The target was ClpS, the ATP-dependent Clp protease adapter protein from Bacteroidales: MPTPKTKGGSALKEVIRISLDEPKMFHVILHNDDVTTMEFVVHLLTTVFRKSQPAAQEIMLTVHRKGCATVGTYTYDVAYTRKSKALNMAKNAGYPLKITMEEAN

The starting binder was a nanobody, numbered sequentially along its chain: EVQLVESGGGLVQTGGSLRLSCTASGSISRFSVMGWYRQVPGTQYELVAGIILGVTKKYEDSVKGRFTISRDNAKNTLYLQMNSLKPEDTGMYYCAGARTLSRKPSWGQGTQVTVSS

Computed backbone of the complex, before any changes:
Amino acid sequence: MPTPKTKGGSALKEVIRISLDEPKMFHVILHNDDVTTMEFVVHLLTTVFRKSQPAAQEIMLTVHRKGCATVGTYTYDVAYTRKSKALNMAKNAGYPLKITMEEAN
Amino acid sequence: EVQLVESGGGLVQTGGSLRLSCTASGSISRFSVMGWYRQVPGTQYELVAGIILGVTKKYEDSVKGRFTISRDNAKNTLYLQMNSLKPEDTGMYYCAGARTLSRKPSWGQGTQVTVSS
């Protein structure tokens, strides 16, 4: 007869549940353009993405030097919400700022 | 288009000091990031010192404690005070500024700094 331990489903269910609950993570990526000011980008990074002032400045400089930068890596809902807020803030300020998401490896 | 013009370079002995100036044709406060770069012929440009949003100062390791960047908005001028100069500080020094995310910064024409032994 199979042992009740092959039905030790509480430990197996915990492993399966942890695996099923592991969230996919998404990079939020900010891209350069000729119109959006660096000052606006730092403001957006500190307010919407909750970056410290030094971290926001480094991200802004990376966008300037490299053409784009990862702002942060979040679960889908957080990434989408923050991207959407940032795009709306940029639209209201009259800036063509481009922000994208991509699945993290 | 805001133009940048450097001045204050020259020949100086090791241990000496120079103050570089970079004057803007328009309001210097419109630049969110400004900096001093240098180039020894045959090498890549090196950021020497930067000022971000008029307040945050950054320095290349080799110049920390010897060089000071500052900005005077009333005079439309960015400064680089260079103390304890060494022969390895010899090069062409450029002022640069950026306002937008664009990779098209405004550059000056450069000023030569030569440090003799």
């Amino acid at each position: 007869m199979p042992t009740p331990k092959t039905k030790g489903g509480s430990a197996l269910k915990e492993v399966i549940r942890i695996s099923l609950d592991e969230p996919k993570m998404f990079h939020v990526i900010l891209h350069n353009d000729d119109v959006t000011t660096m000052e606006f980008v730092v403001h957006l990074l500190t307010t919407v993405f909750r970056k410290s002032q030094p971290a926001a400045q480094e991200i802004m400089l990376t966008v300037h030097r490299k053409g784009c930068a990862t702002v942060g890596t979040y679960t889908y809902d957080v990434a989408y919400t923050r991207k959407s807020k940032a795009l709306n803030m940029a639209k209201n300020a009259g800036y063509p700022l481009k922000i994208t998401m991509e699945e993290a490896n | 288009e805001v133009q940048l013009v450097e001045s204050g370079g020259g020949l100086v002995q090791t241990g000496g000091s120079l103050r570089l100036s970079c004057t803007a044709s328009g309001s210097i406060s419109r630049f969110s990031v400004m900096g001093w770069y240098r180039q020894v012929p045959g090498t890549q440009y090196e950021l020497v010192a930067g000022i971000i949003l008029g307040v945050t100062k950054k320095y290349e390791d080799s110049v920390k404690g010897r060089f000071t960047i500052s900005r005077d908005n009333a005079k439309n001028t960015l400064y680089l005070q260079m103390n304890s100069l060494k022969p390895e500080d010899t090069g062409m020094y450029y002022c640069a500024g950026a306002r937008t995310l664009s990779r098209k910064p405004s550059w000056g024409q450069g000023t030569q700094v030569t440090v003799s032994s």

All structures and binding effects below are computed estimates that only experiments could confirm.

## Variant 1: L101F

The binder's Leu101, in CDR3, became phenylalanine. It had no assignable contacts, because the starting design lacked a reliable pose. Under L101F, interaction with the target was predicted to be disfavoured. The pose remained uncertain, leaving the decline unexplained.

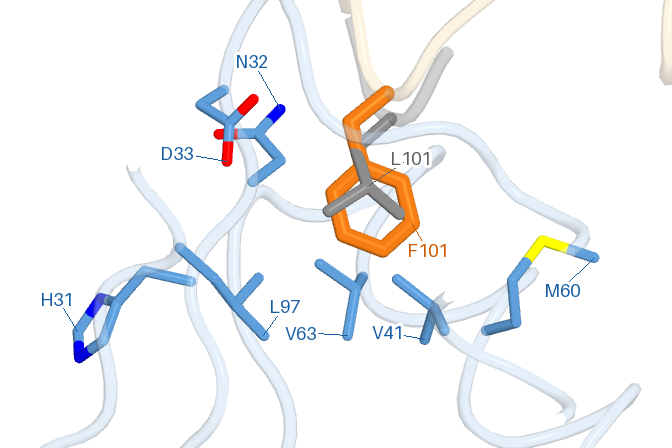
L101F near the target's Asn32, Val41 and Val63, with the old side chain gray, the new one orange and target residues blue. The close-ups each come from a single predicted structure, whose polar contacts are dashed; only those that persist from model to model count as bonds in the text.

## Variant 2: S32A

The binder's Ser32, in CDR1 and also without known contacts, became alanine. The thing to know about S32A was that it left the predicted interaction about the same. Removing the hydroxyl did not settle the pose, and serine stayed.

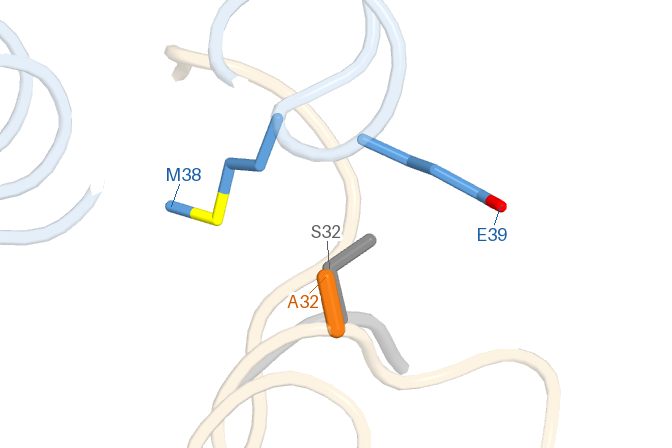
S32A beside the target's Met38 and Glu39.

## Variant 3: K104R

Arginine replaced the binder's Lys104, a CDR3 residue with no established partner. In predicted binding, K104R was inferior to the starting design. The positive charge was preserved, and no dependable pose emerged to explain the difference.

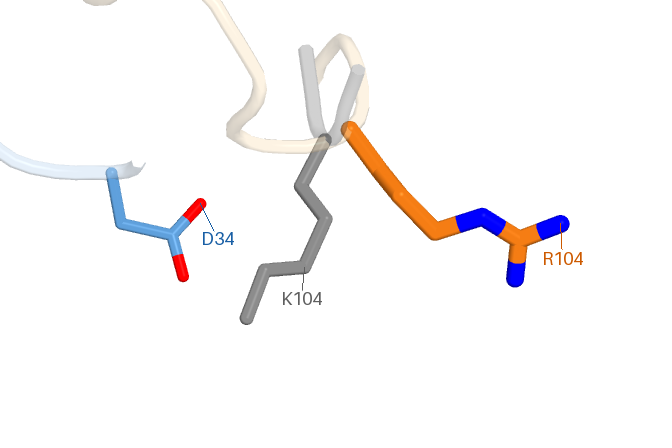
K104R beside the target's Asp34.

## Variant 4: R103S

The binder's Arg103 in CDR3, whose contacts were likewise unknown, became serine. The likely effect of R103S, as modelled, was weaker binding. A long, charged side chain was gone, but the uncertain placement left open whether that was the cause.

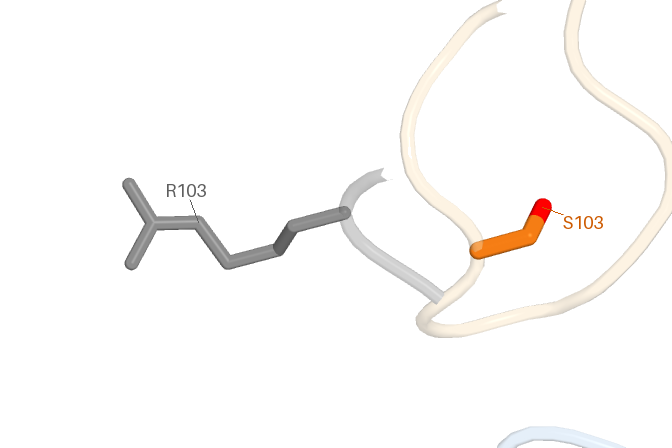
R103S, with the old binder laid onto the new pose and no target residue close enough to draw.

## Variant 5: T100I

Isoleucine replaced the binder's Thr100, another CDR3 residue without assignable contacts. Under T100I, the computed interaction was disfavoured. The more hydrophobic side chain brought no reliable pose, and the starting design remained the best so far.

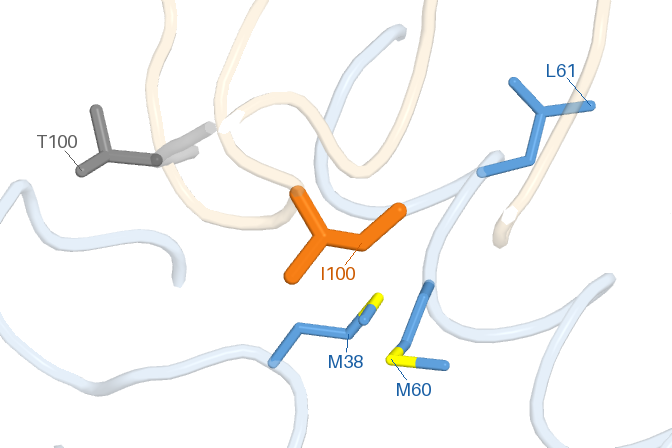
T100I near the target's Met38, Met60 and Leu61, with the old binder laid onto the new pose.

## Variant 6: L53F

The binder's Leu53, in CDR2 and with no defined contacts, became phenylalanine. L53F strengthened the predicted interaction and became the best design so far.

A credible pose appeared, with Phe53 packed against the target's Met38, Glu39, Val42 and Gln57. The broad ring probably covered this helical surface better than leucine could, anchoring the nanobody in one orientation.

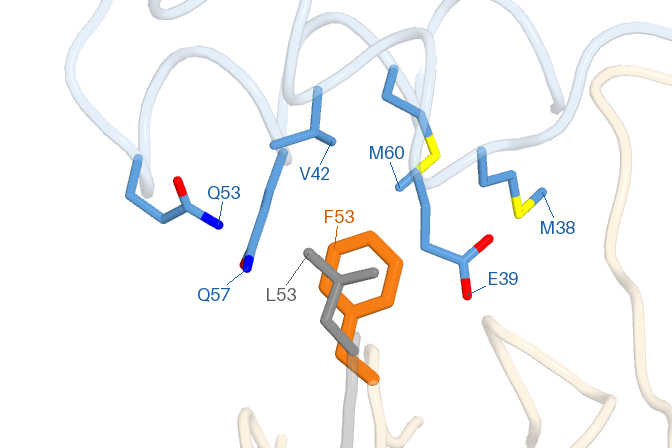
L53F among the target's Met38, Glu39, Val42 and Gln57.

## Variant 7: V33Q

Glutamine replaced the binder's Val33 in CDR1, which had rested on the target's Met38 and Leu61. In predicted binding, V33Q was far inferior to the best design so far. The pose became unreliable again, plausibly because a polar amide was costly to bury against those hydrophobic residues.

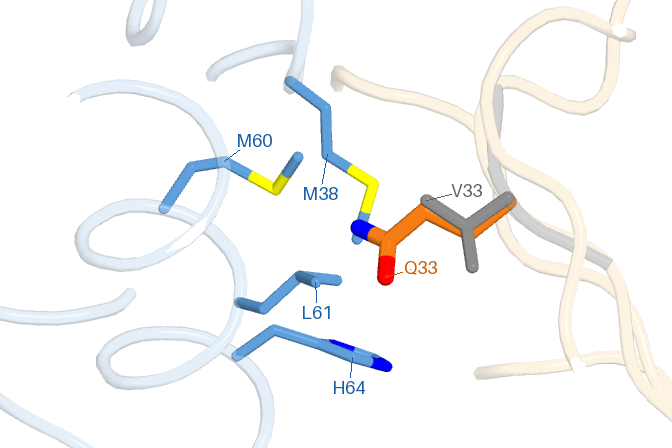
V33Q near the target's Met38, Leu61 and His64, with the variant laid onto the earlier design's pose.

## Variant 8: R99Q

The binder's Arg99 in CDR3, whose backbone hydrogen-bonded to that of the target's Met38, became glutamine. The expected effect of R99Q was neither stronger nor weaker binding, and arginine was retained.

Gln99 kept the bond, and the binder's Leu101 gained a backbone hydrogen bond to the target's His64. Position 99 seemed to work through its main chain, which would explain the tolerance.

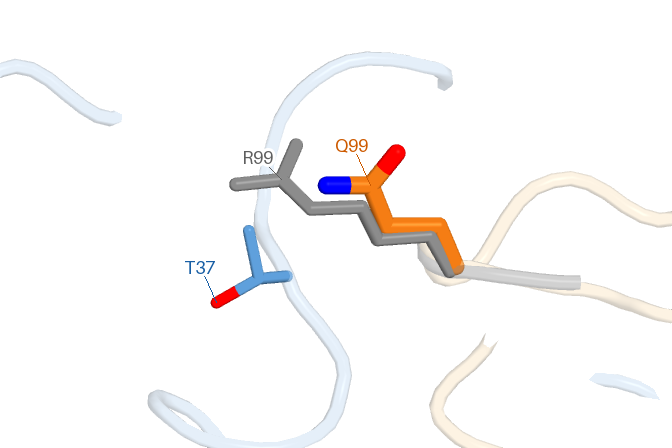
R99Q beside the target's Thr37.

## Variant 9: V33L

Leucine replaced the binder's Val33, which packed on the target's Met38 and Leu61. Under V33L, the modelled interaction was favoured, and the substitution was carried forward.

Leu33 kept both contacts and reached the target's His64, which also gained a hydrogen bond with the backbone of the binder's Leu101. Leucine apparently supplied extra reach without glutamine's polarity.

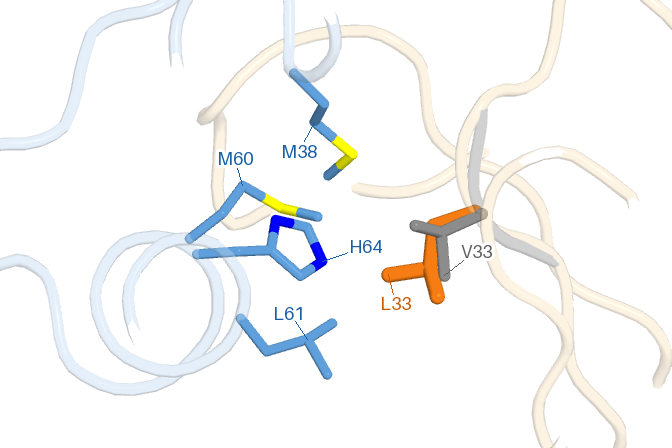
V33L among the target's Met38, Met60, Leu61 and His64.

## Variant 10: P105G

The binder's Pro105 in CDR3, which had no lasting contact with the target, became glycine. P105G strengthened the computed interaction and was kept.

Gly105 made no lasting contact either, but the interface shifted. The binder's framework Tyr37 gained a hydrogen bond to the target's His64, while the backbone of the binder's Ser102 lost one. Against the target's Leu61, the binder's Leu47 and Lys58 took over from Ile52. A more flexible loop may have let the framework settle closer.

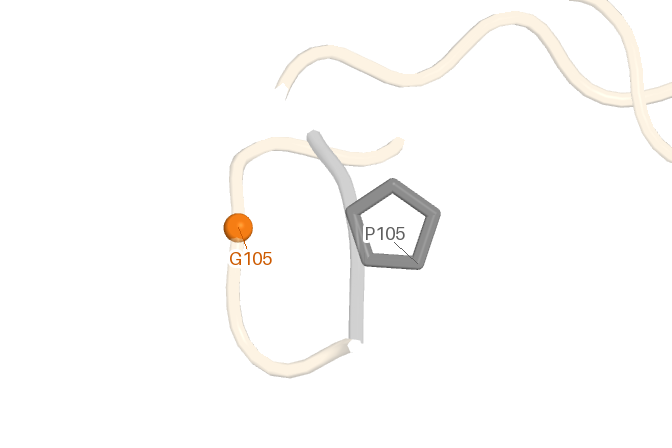
P105G, with no target residue close enough to draw.

## Variant 11: L101I

Isoleucine replaced the binder's Leu101, which packed on the target's Asn32, Thr36, Val41 and Val63 and hydrogen-bonded through its backbone to Thr36 and His64. In predicted binding, L101I was superior to the best design so far and took its place.

Ile101 kept the packing and the Thr36 bond and added contacts with the target's Asp33 and Met38. The backbone bond to His64 now came from the binder's Ser102. Branching nearer the backbone probably suited this pocket's shape.

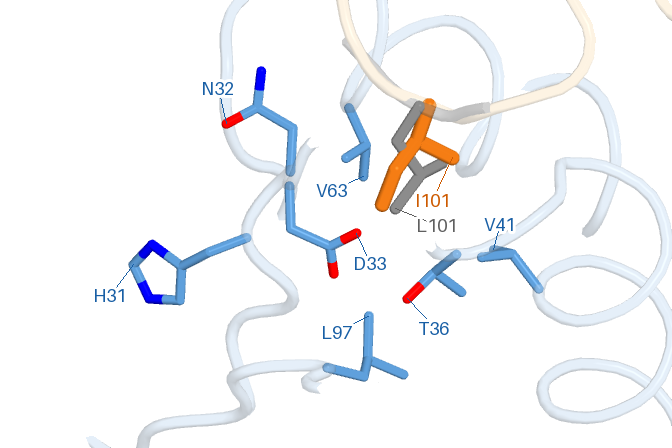
L101I among the target's Asn32, Asp33, Thr36, Val41 and Val63.

## Variant 12: F53A

The binder's Phe53, which lay against the target's Met38, Glu39, Val42 and Gln57, became alanine. The likely effect of F53A, as computed, was weaker binding.

Ala53 held no persistent contact. The binder's Leu33 and Ile52 picked up packing on the target's Leu61 and Gln57, respectively, but this apparently could not replace the ring.

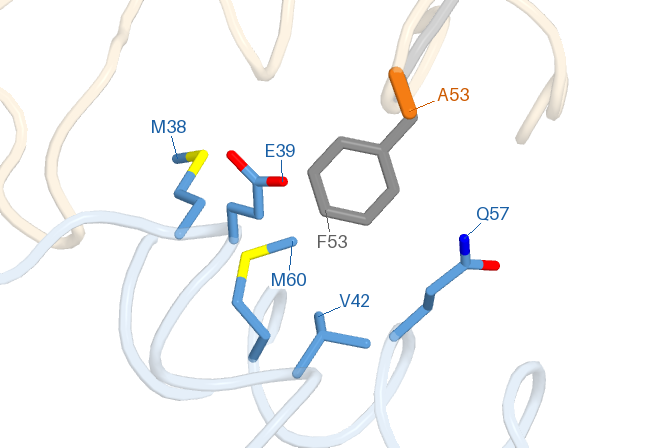
F53A near the target's Met38, Glu39, Val42 and Gln57.

## Variant 13: F53N

Asparagine replaced the same Phe53, still packed on those four target residues. Under F53N, the predicted interaction was strongly disfavoured.

Asn53 only grazed the target's Glu39 and Gln57. The binder's Thr56 lost its hydrogen bond to Gln57, although Leu33 gained contact with the target's Leu61. Asparagine may have fared worse than alanine because it both removed the ring and brought a polar group toward a partly hydrophobic patch.

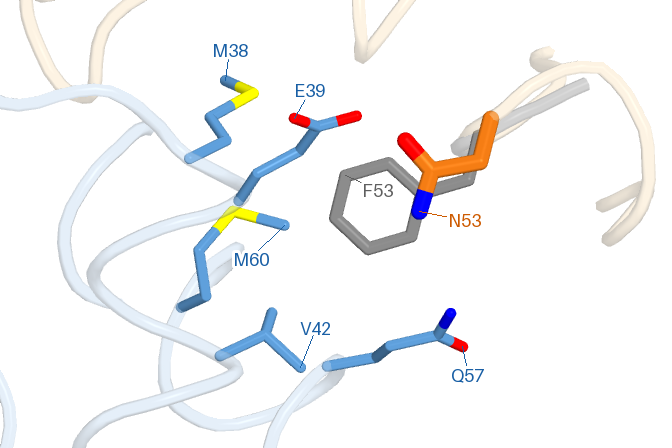
F53N near the target's Met38, Glu39, Val42 and Gln57.

## Variant 14: T56Q

The binder's Thr56 in CDR2, hydrogen-bonded to the target's Gln57, became glutamine. T56Q weakened the modelled interaction and was dropped.

Gln56 merely brushed its former partner, and the binder's Leu47 came off the target's Leu61. The longer side chain probably could not place its polar group where threonine's hydroxyl had been.

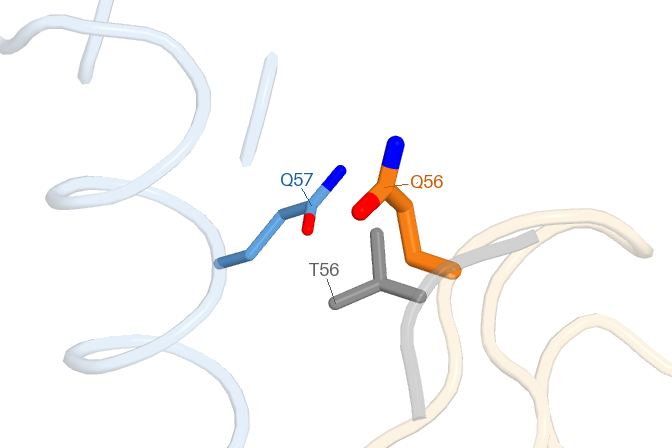
T56Q beside the target's Gln57.

## Variant 15: A98F

Phenylalanine replaced the binder's Ala98 in CDR3, which made only glancing contact with the target's Met38 and His64. In expected binding, A98F was superior to the best design so far and was adopted. Phe98 packed against His64, presumably filling space beside the imidazole that a methyl group had left empty.

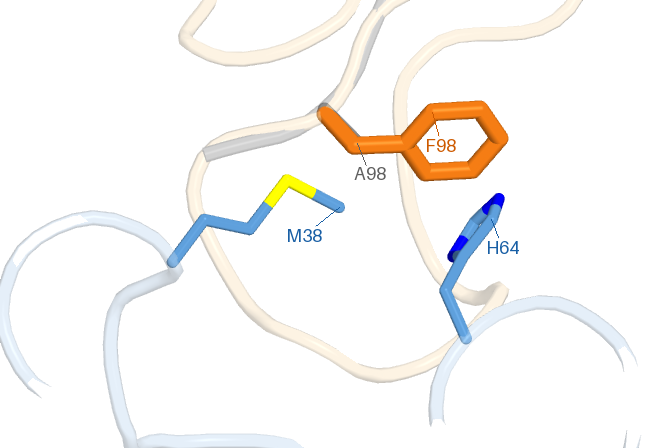
A98F beside the target's Met38 and His64.

## Variant 16: L33V

The binder's Leu33, now packed on the target's Met38 and His64, reverted to valine. The predicted effect of L33V was much weaker binding.

Val33 held Met38 but lost His64, while the binder's Phe98 gained contact with Met38. Leucine's reach again appeared important, though these changes did not fully explain the size of the drop.

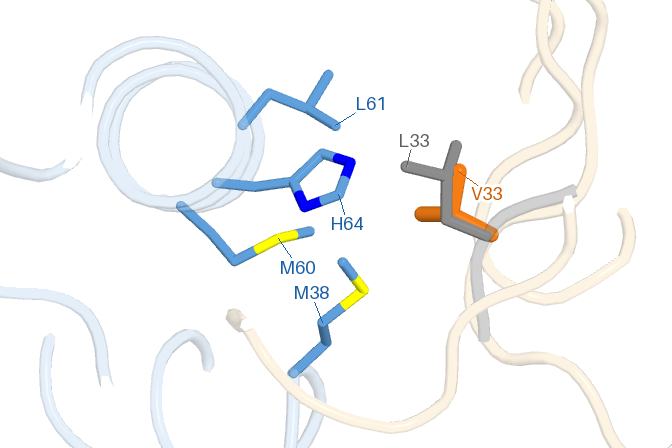
L33V among the target's Met38, Met60, Leu61 and His64.

## Variant 17: K104H

Histidine replaced the binder's Lys104, which packed against the target's Asp34 and formed a salt bridge with it. Under K104H, the computed interaction was essentially unaffected, and lysine stayed.

His104 scarcely met Asp34, while the binder's Ile101 gained a backbone hydrogen bond to the target's Asn32. Either the salt bridge contributed little or the new bond offset its loss.

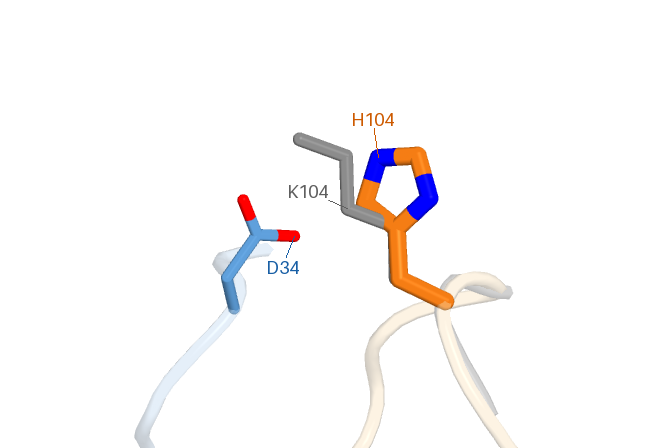
K104H beside the target's Asp34.

## Variant 18: S102D

The binder's Ser102 in CDR3 became aspartate. It had packed against and hydrogen-bonded to the target's Asp34, with backbone hydrogen bonds to Asp33 and His64. S102D greatly weakened the predicted interaction. No reliable pose remained, probably because the new carboxylate was repelled by the target's two aspartates.

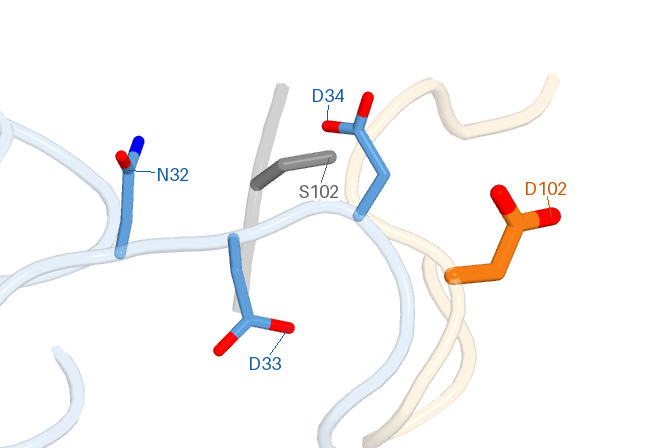
S102D near the target's Asn32, Asp33 and Asp34, with the variant laid onto the earlier design's pose.

## What the predictions favoured

The best design overall came from variant 15 and carried V33L/L53F/A98F/L101I/P105G. It had a confidently modelled interface and was predicted to bind far better than the starting nanobody.

Its sequence was: EVQLVESGGGLVQTGGSLRLSCTASGSISRFSLMGWYRQVPGTQYELVAGIIFGVTKKYEDSVKGRFTISRDNAKNTLYLQMNSLKPEDTGMYYCAGFRTISRKGSWGQGTQVTVSS

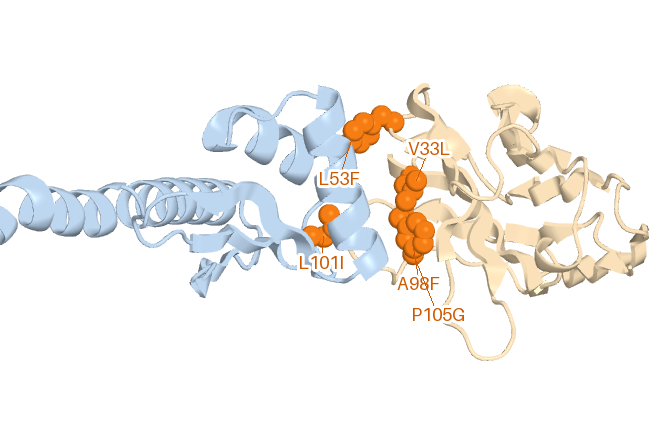
The whole final complex, with the target pale blue, the binder pale orange and the side chains that differ from the start as orange spheres.

The predictions favoured hydrophobic side chains of the right size around the target's Met38 and His64. On the binder, that meant an aromatic ring at 53 spanning the target's Met38 and Val42, leucine at 33 bridging Met38 and His64, and phenylalanine at 98 against His64. Isoleucine at binder position 101 suited the pocket lined by the target's Thr36, Val41 and Val63. Glycine at binder position 105 seemed to help indirectly, through loop flexibility.

Polar contacts favoured short hydroxyl side chains: the binder's Thr56 for the target's Gln57, and its Ser102 for the target's Asp34. The binder's CDR3 backbone added hydrogen bonds to the target's Asp33, Thr36, Met38 and His64. Binder positions 99 and 104 tolerated glutamine and histidine, respectively.

On the binder, the predictions argued against small or polar residues at 33 and 53, a longer polar side chain at 56, and a negative charge at 102, facing the target's acidic loop.